# Side-chain recognition between a minibinder and a putative HTH-type regulator

The target was a putative HTH-type transcriptional regulator from unclassified Candidatus Omnitrophota.

Target sequence: MSKPSIDPRILERAAKTLKALAHPDRLRIVEELRSRERAVGELTEKLGLAQAIVSKHLAQLKRAGVLESRTDANFRYYSLANPRGMEILNCIKKSCPGGK

Starting binder sequence: SLFEFFSPEGREEFARLRYAIAKAAAARPILSREELRRLKERIVSKHKNPEVREIGEILFDKVLDD

Structure prediction before any mutation:
């Protein structure tokens, strides 16, 4: 059966979001944030990476709409953005068959 | 958005597929070309839902062809 075509620009935007997740360190960041928000320093320690590298990853994920941030007591905390309305984040938050 | 393209069941299936595509792309540097081809076949090309298969093929290529 014929279906409505999807605007190629919508597919391109979806691909850009997936590319933002398509890095081992960025996936680890997302996994560490499944349970709760975390400060940049905590993520740096857990990943074993330089803070500049982690901060760059966090900025990329925030820019793509995967994460959001807030400031409290001079620390910046990151969390998964809008978990109910973002299909990818819904899968990350729920155990998915393919997501050990 | 692609969310409106799918039925409720298709949306959940597609969300799982998108996450699997992101994981495949993250692993790309350590996968052989044959391993990547088999992974695409398993998670996309053999997907039972034709809507998910069609869009998944396009997204997989866009994300992993760079």
């Amino acid at each position: 059966m014929s279906k409505p075509s999807i605007d190629p620009r919508i597919l391109e935007r979806a691909a850009k979001t997936l590319k933002a997740l398509a890095h081992p360190d960025r996936l680890r960041i997302v996994e560490e944030l499944r349970s709760r928000e975390r400060a940049v320093g905590e993520l740096t320690e857990k990943l074993g990476l330089a803070q500049a590298i982690v901060s760059k990853h966090l900025a990329q994920l925030k820019r793509a709409g995967v994460l959001e941030s807030r400031t409290d007591a001079n620390f910046r905390y990151y969390s998964l953005a809008n978990p109910r309305g973002m299909e990818i984040l819904n899968c990350i938050k729920k155990s998915c068959p393919g997501g050990k | 958005s692609l969310f409106e393209f799918f039925s409720p069941e298709g949306r959940e299936e597609f969300a799982r597929l998108r996450y699997a595509i992101a994981k495949a792309a993250a692993a790309r540097p350590i996968l052989s070309r044959e391993e990547l081809r088999r992974l695409k076949e398993r998670i996309v090309s053999k997907h039972k839902n034709p809507e998910v298969r069609e869009i998944g093929e396009i997204l997989f290529d866009k994300v992993l062809d760079d």

All structures and binding outcomes described here were computed rather than measured.

## The binder's N-terminal loop and its first and third helices

The first mutant changed binder phenylalanine 3 to isoleucine and leucine 59 to tyrosine. Once these substitutions were made, the predicted interaction was severely undermined. In the parent sequence, loop residue Phe3 lay against target Glu87, while Leu59, in the third helix, met target Leu11, Ala14, Ala15 and Leu18. A bulky, hydroxyl-bearing ring may have suited that nonpolar patch poorly, but the mutant could not be placed reliably on the target, and neither substitution was isolated.

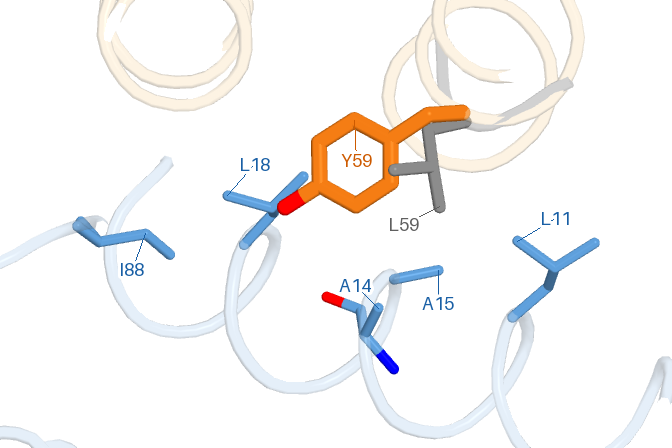
Leucine 59 to tyrosine overlaid on the parent's pose near target Leu11, Ala14, Ala15 and Leu18, with the old side chain gray, the new one orange and target residues blue. Only one of the repeated predictions is pictured each time, with dashes for its possible hydrogen bonds; some don't hold up in repeat predictions, and the text doesn't count them.

For phenylalanine 5 to methionine with alanine 15 to methionine, the computed binding call was essentially no change. Binder Met5 retained the loop's contact with target Ile6 but gave up target Lys3. In the first helix, Met15 touched target Gly85, whereas alanine had touched Glu87. The flexible side chains apparently fitted without adding much, and the parent sequence was kept.

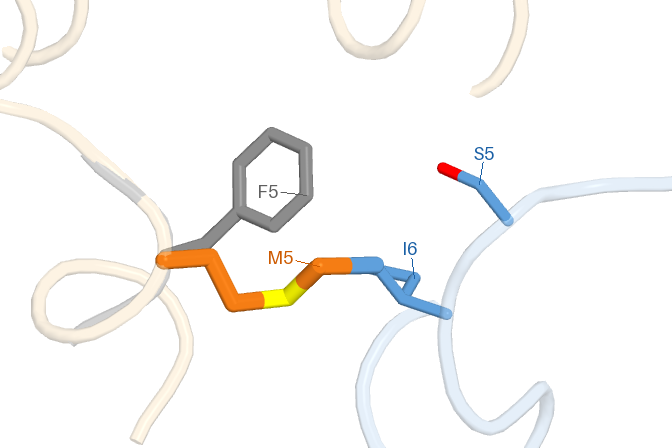
Phenylalanine 5 to methionine beside target Ser5 and Ile6, with the old binder overlaid on the new pose.

Isoleucine 21 to histidine with lysine 23 to glutamate was examined next, and was predicted to reduce binding sharply. Binder Ile21 had rested on target Leu18, and Lys23 had lain along target Leu27 while hydrogen bonding to the backbone of target Gly98. Histidine is more polar than isoleucine, and glutamate cannot normally donate such a bond. Either could have mattered, but no dependable model of the complex emerged.

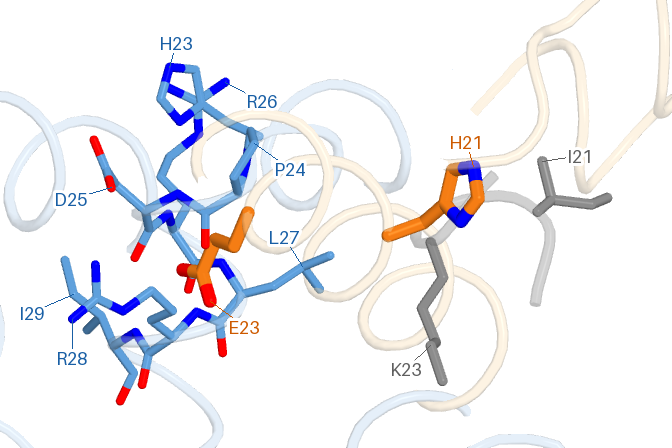
Lysine 23 to glutamate and isoleucine 21 to histidine overlaid on the parent's pose near target His23 through Ile29.

Our calculations indicated that alanine 15 to valine, proline 50 to methionine and leucine 59 to methionine together strongly disfavored complex formation. Binder Ala15 had adjoined target Glu87, Leu59 had covered the nonpolar patch, and Pro50 had made no persistent target contact. Valine is less favorable in helices than alanine, and removing proline frees the backbone, so effects on the binder's own fold were possible. The mutant's placement was too uncertain to tell.

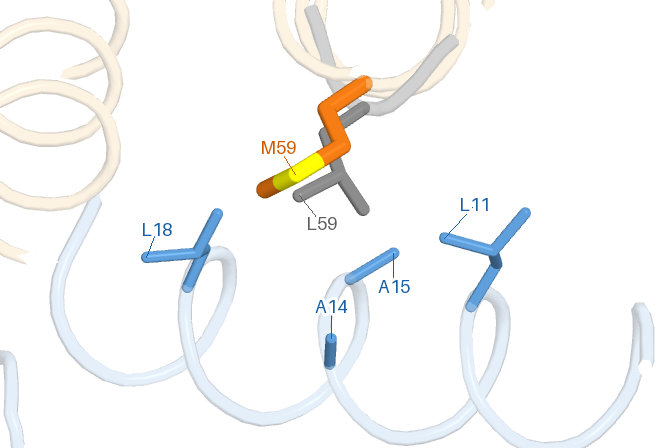
Leucine 59 to methionine overlaid on the parent's pose among target Leu11, Ala14, Ala15 and Leu18.

## Charged contacts and small helical residues

Changing lysine 23 to arginine and glutamate 51 to glycine probably left the binder holding the target far less tightly. No convincing bound arrangement was found. Arginine preserved the charge of the binder lysine that had reached target Leu27 and Gly98. Glycine, however, removed the side chain that had touched target Lys3 and may have loosened the binder's third helix.

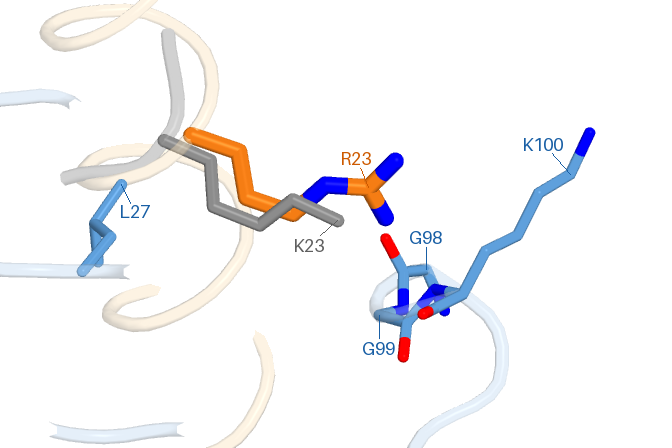
Lysine 23 to arginine overlaid on the parent's pose near target Leu27, Gly98, Gly99 and Lys100.

Versus the parent sequence, the mutant carrying alanine 26 to glycine and lysine 62 to arginine was predicted to be a much weaker binder. Binder Ala26 had nestled against target Ala22, His23 and Leu27, while Lys62 had formed a salt bridge with target Glu12 and touched target Ala15. Glycine removed a well-placed methyl group, and arginine kept the charge but altered its shape and reach. Without a trustworthy pose, their effects could not be separated.

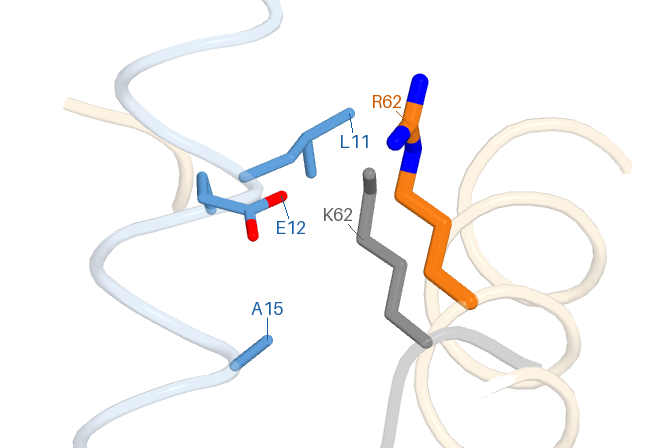
Lysine 62 to arginine overlaid on the parent's pose beside target Leu11, Glu12 and Ala15.

With leucine 2 changed to alanine and glutamate 54 to leucine, the modelled interaction was greatly weakened, and the binder's position became uncertain. Binder Leu2 had reached target Ile6, Ile10 and Leu11, a hydrophobic cluster that alanine was probably too short to cover. Leucine also could not replace the salt bridge between binder Glu54 and target Lys3.

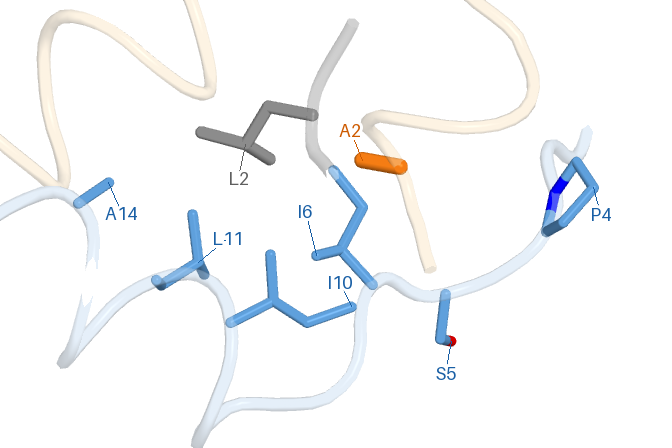
Leucine 2 to alanine overlaid on the parent's pose near target Ile6, Ile10 and Leu11.

The predicted call for arginine 16 to isoleucine, alanine 25 to valine and alanine 26 to tryptophan was a large loss. Binder Arg16 had touched target Pro97, and both alanines had sat against target Ala22. Small side chains let helices approach closely, so enlarging these two may have obstructed the fit, although no reliable complex was available to show it. The starting design remained the parent sequence.

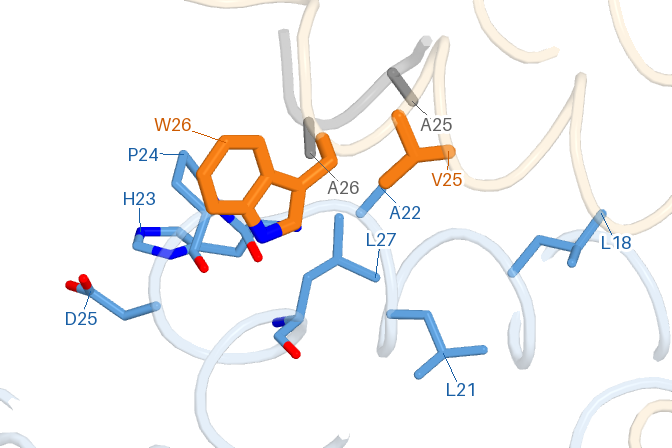
Alanine 26 to tryptophan and alanine 25 to valine overlaid on the parent's pose near target Ala22, His23 and Leu27.

## The surface around target Leu18 and Ile88

Phenylalanine 5 to tyrosine with arginine 18 to tyrosine came next, and the prediction was enhanced binding. Binder Tyr5 kept the contacts with target Lys3 and Ile6 and added a hydrogen bond to Lys3. Binder Arg18 had lain across target Leu18 and Ile88 and formed a salt bridge with target Glu87. Tyr18 surrendered that bridge, kept both nonpolar contacts, and reached target Ala14, hydrogen bonding to its backbone. A ring plausibly suited this hydrophobic surface better than a charged chain, although the two substitutions shared the credit. This mutant became the parent sequence.

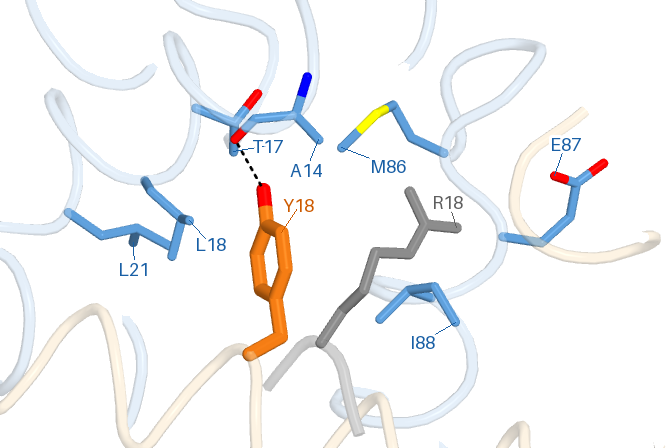
Arginine 18 to tyrosine among target Ala14, Leu18, Glu87 and Ile88.

By our calculations, tyrosine 18 to isoleucine with glutamate 54 to tyrosine heavily disfavored association. Binder Ile18 still met target Leu18 and Ile88 but lost both the contact and the hydrogen bond with target Ala14. Binder Tyr54 touched target Lys3 without a salt bridge. Elsewhere, binder Leu2 and Phe3 gained contacts with target Glu87 and Asn90, respectively, while binder Ile21 parted from target Leu18 and Lys23 from target Leu27.

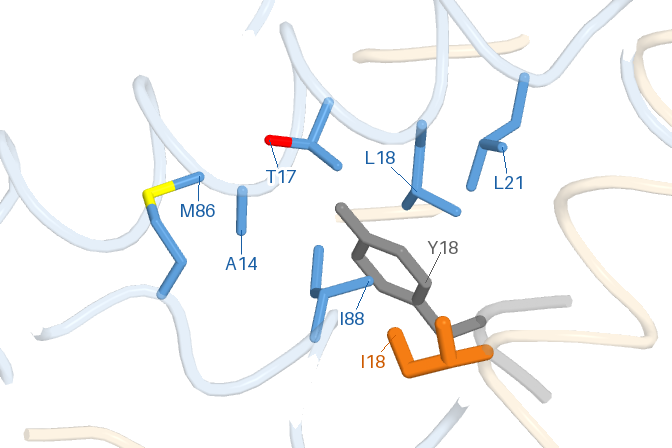
Tyrosine 18 to isoleucine near target Ala14, Leu18 and Ile88.

Tyrosine 18 to isoleucine, paired this time with serine 45 to glutamate, probably made the binder grip far less tightly. Ile18 again missed target Ala14, and the pose shifted. Binder Arg16 picked up target Cys91 and Leu59 picked up target Leu11, but the Glu54 salt bridge disappeared. Position 45, in the binder's second helix, had no lasting target contact in either form. The shared isoleucine was thus the likelier cause of both losses, suggesting that hydrophobicity without a ring's breadth was insufficient.

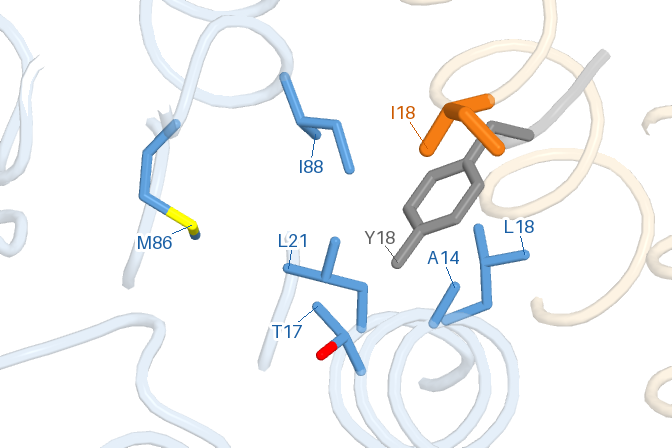
Tyrosine 18 to isoleucine beside target Ala14, Thr17, Leu18 and Ile88.

## The face formed by target Leu11, Ala15 and Leu18

Compared with the parent sequence, the mutant combining glutamate 12 to aspartate, isoleucine 21 to leucine and isoleucine 58 to tyrosine was probably an equally good binder. Binder Leu21 still met target Leu18, and Tyr58 still met target Leu11. Binder Asp12 only grazed target Lys94, where glutamate had touched Cys96. Binder Leu59 lost target Leu18, and Lys62 lost target Ala15, at no evident net cost. The substitutions were not carried forward.

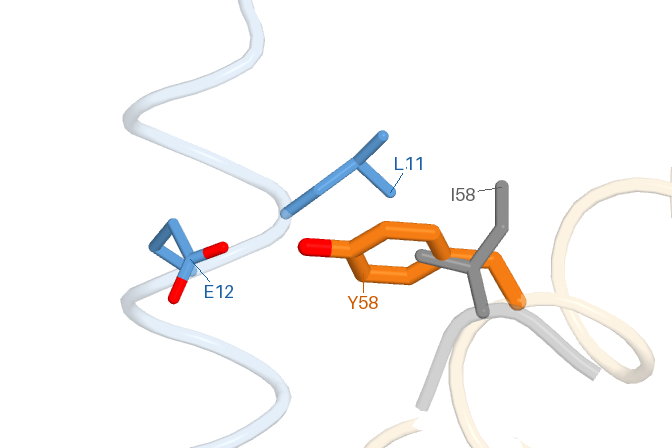
Isoleucine 58 to tyrosine beside target Leu11 and Glu12.

Once phenylalanine 14 was changed to tyrosine, leucine 59 to alanine and lysine 62 to arginine, the computed interaction was badly undermined. No credible pose resulted. Binder Phe14 had touched target Ile88, a nonpolar partner with little to offer a hydroxyl. Alanine removed most of the side chain covering target Ala14, Ala15 and Leu18, and arginine again replaced the lysine paired with target Glu12. Any of the three could have contributed.

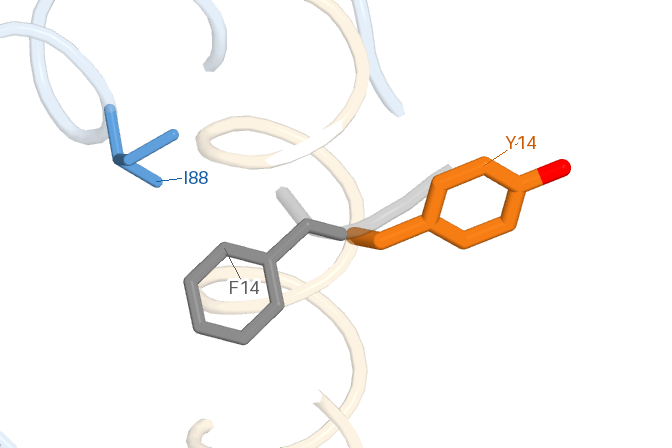
Phenylalanine 14 to tyrosine overlaid on the parent's pose next to target Ile88.

For isoleucine 21 to leucine with leucine 59 to tryptophan, the binding prediction was a steep loss. The binder could no longer be positioned with confidence. Leu21, facing target Leu18, had already been tolerated in another mutant, which pointed toward the tryptophan. Every replacement of binder Leu59, whether larger, smaller or more flexible, had accompanied a large loss. The patch around target Ala14 and Ala15 therefore appeared to favor leucine's shape, though position 59 was never changed alone.

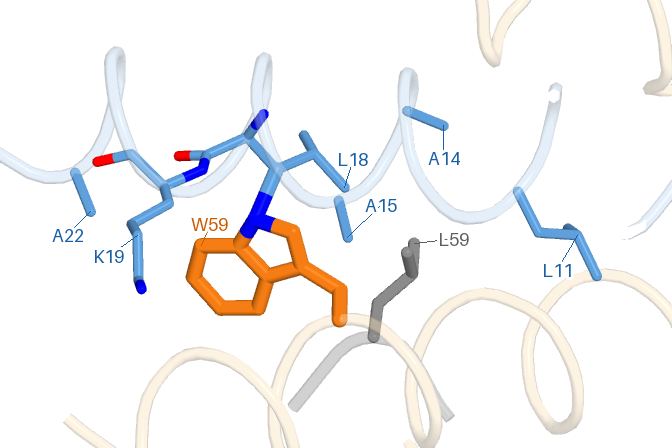
Leucine 59 to tryptophan near target Leu11, Ala14, Ala15 and Leu18.

## Contacts between the binder's N-terminal half and both ends of the target

Tyrosine 5 to histidine with lysine 23 to arginine was predicted to do little or nothing to binding. Binder His5 kept target Ile6 but lost its hold on target Lys3, as did binder Glu54, so these Lys3 interactions seemed dispensable. Binder Arg23 lay along target Leu27 as lysine had. Its tolerance here suggested that glycine 51 had caused the earlier loss involving Arg23, although the backgrounds differed. The parent sequence was retained.

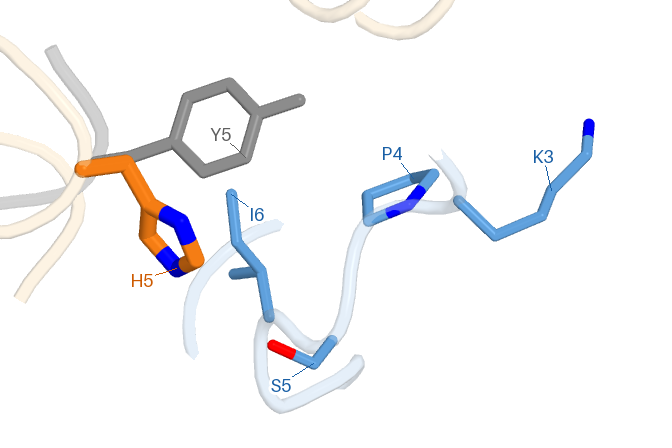
Tyrosine 5 to histidine beside target Lys3, Pro4, Ser5 and Ile6.

Our calculations indicated that phenylalanine 3 to methionine, tyrosine 18 to phenylalanine and tyrosine 19 to methionine together favored complex formation. Binder Met3 added target Ile88 to the existing Glu87 contact. Binder Phe18 lost target Ala14 and its hydrogen bond but gained target Thr17 while keeping Leu18 and Ile88, implying that the ring mattered more than the hydroxyl. Binder Met19 kept target Ile92, abandoning target Leu27 and the hydrogen bond to target Glu31. Better nonpolar fit may have outweighed these losses, but the contacts did not reveal which substitution was responsible. All three were kept.

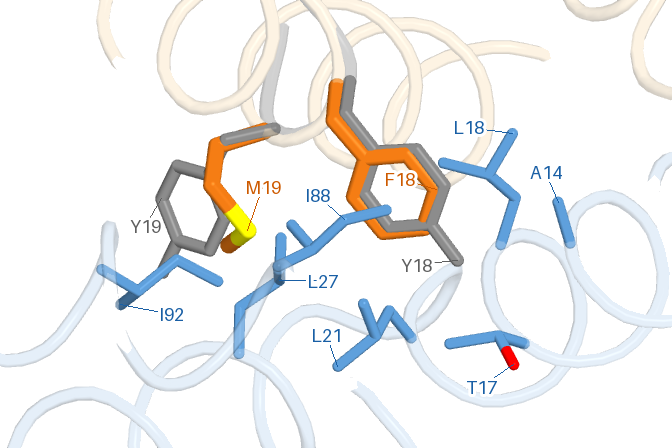
Tyrosine 18 to phenylalanine and tyrosine 19 to methionine near target Thr17, Leu18, Ile88 and Ile92.

## The interface as a whole

That mutant was the best design overall. It differed from the start at Met3, Tyr5, Phe18 and Met19, and was predicted to bind far better, with a confidently modelled interface.

Final binder sequence: SLMEYFSPEGREEFARLFMAIAKAAAARPILSREELRRLKERIVSKHKNPEVREIGEILFDKVLDD

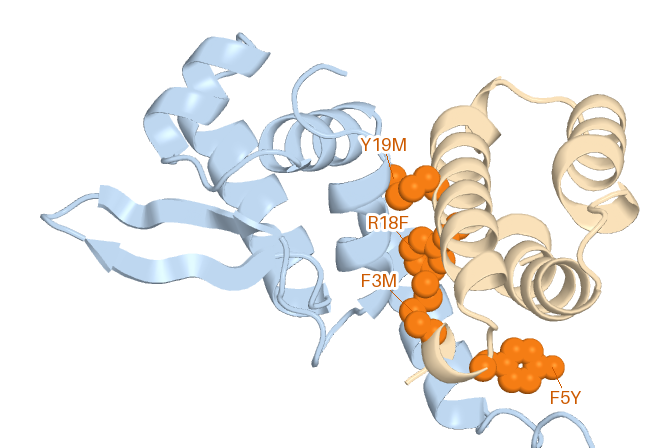
The final complex, with the target pale blue, the binder pale orange and side chains that differ from the start shown as orange spheres.

The predictions favored a largely nonpolar interface centered on target Leu18 and Ile88. The best-supported preferences were an aromatic ring at binder position 18 and leucine at position 59, against target Leu11, Ala14, Ala15 and Leu18. Around these, binder Leu2 and Tyr5 covered target Ile6, Met3 and Phe14 met target Ile88, and Met19 met target Ile92. Aliphatic residues at binder positions 21, 55 and 63 completed the hydrophobic face, alanines at 22, 25 and 26 allowed close approach, and Lys62 paired with target Glu12. Positions 5 and 58 accepted some variety, and position 23 took lysine or arginine.

The predictions argued against isoleucine at binder position 18 and against replacing Leu59. More tentatively, since substitutions always came in groups, they disfavored shortening Leu2, enlarging Ala25 or Ala26, introducing glycine into helices, placing histidine at 21 or glutamate at 23, and exchanging Lys62 for arginine. Several hydrogen bonds and salt bridges were lost as predicted binding improved, suggesting that this target rewarded well-fitted hydrophobic side chains above additional polar contacts.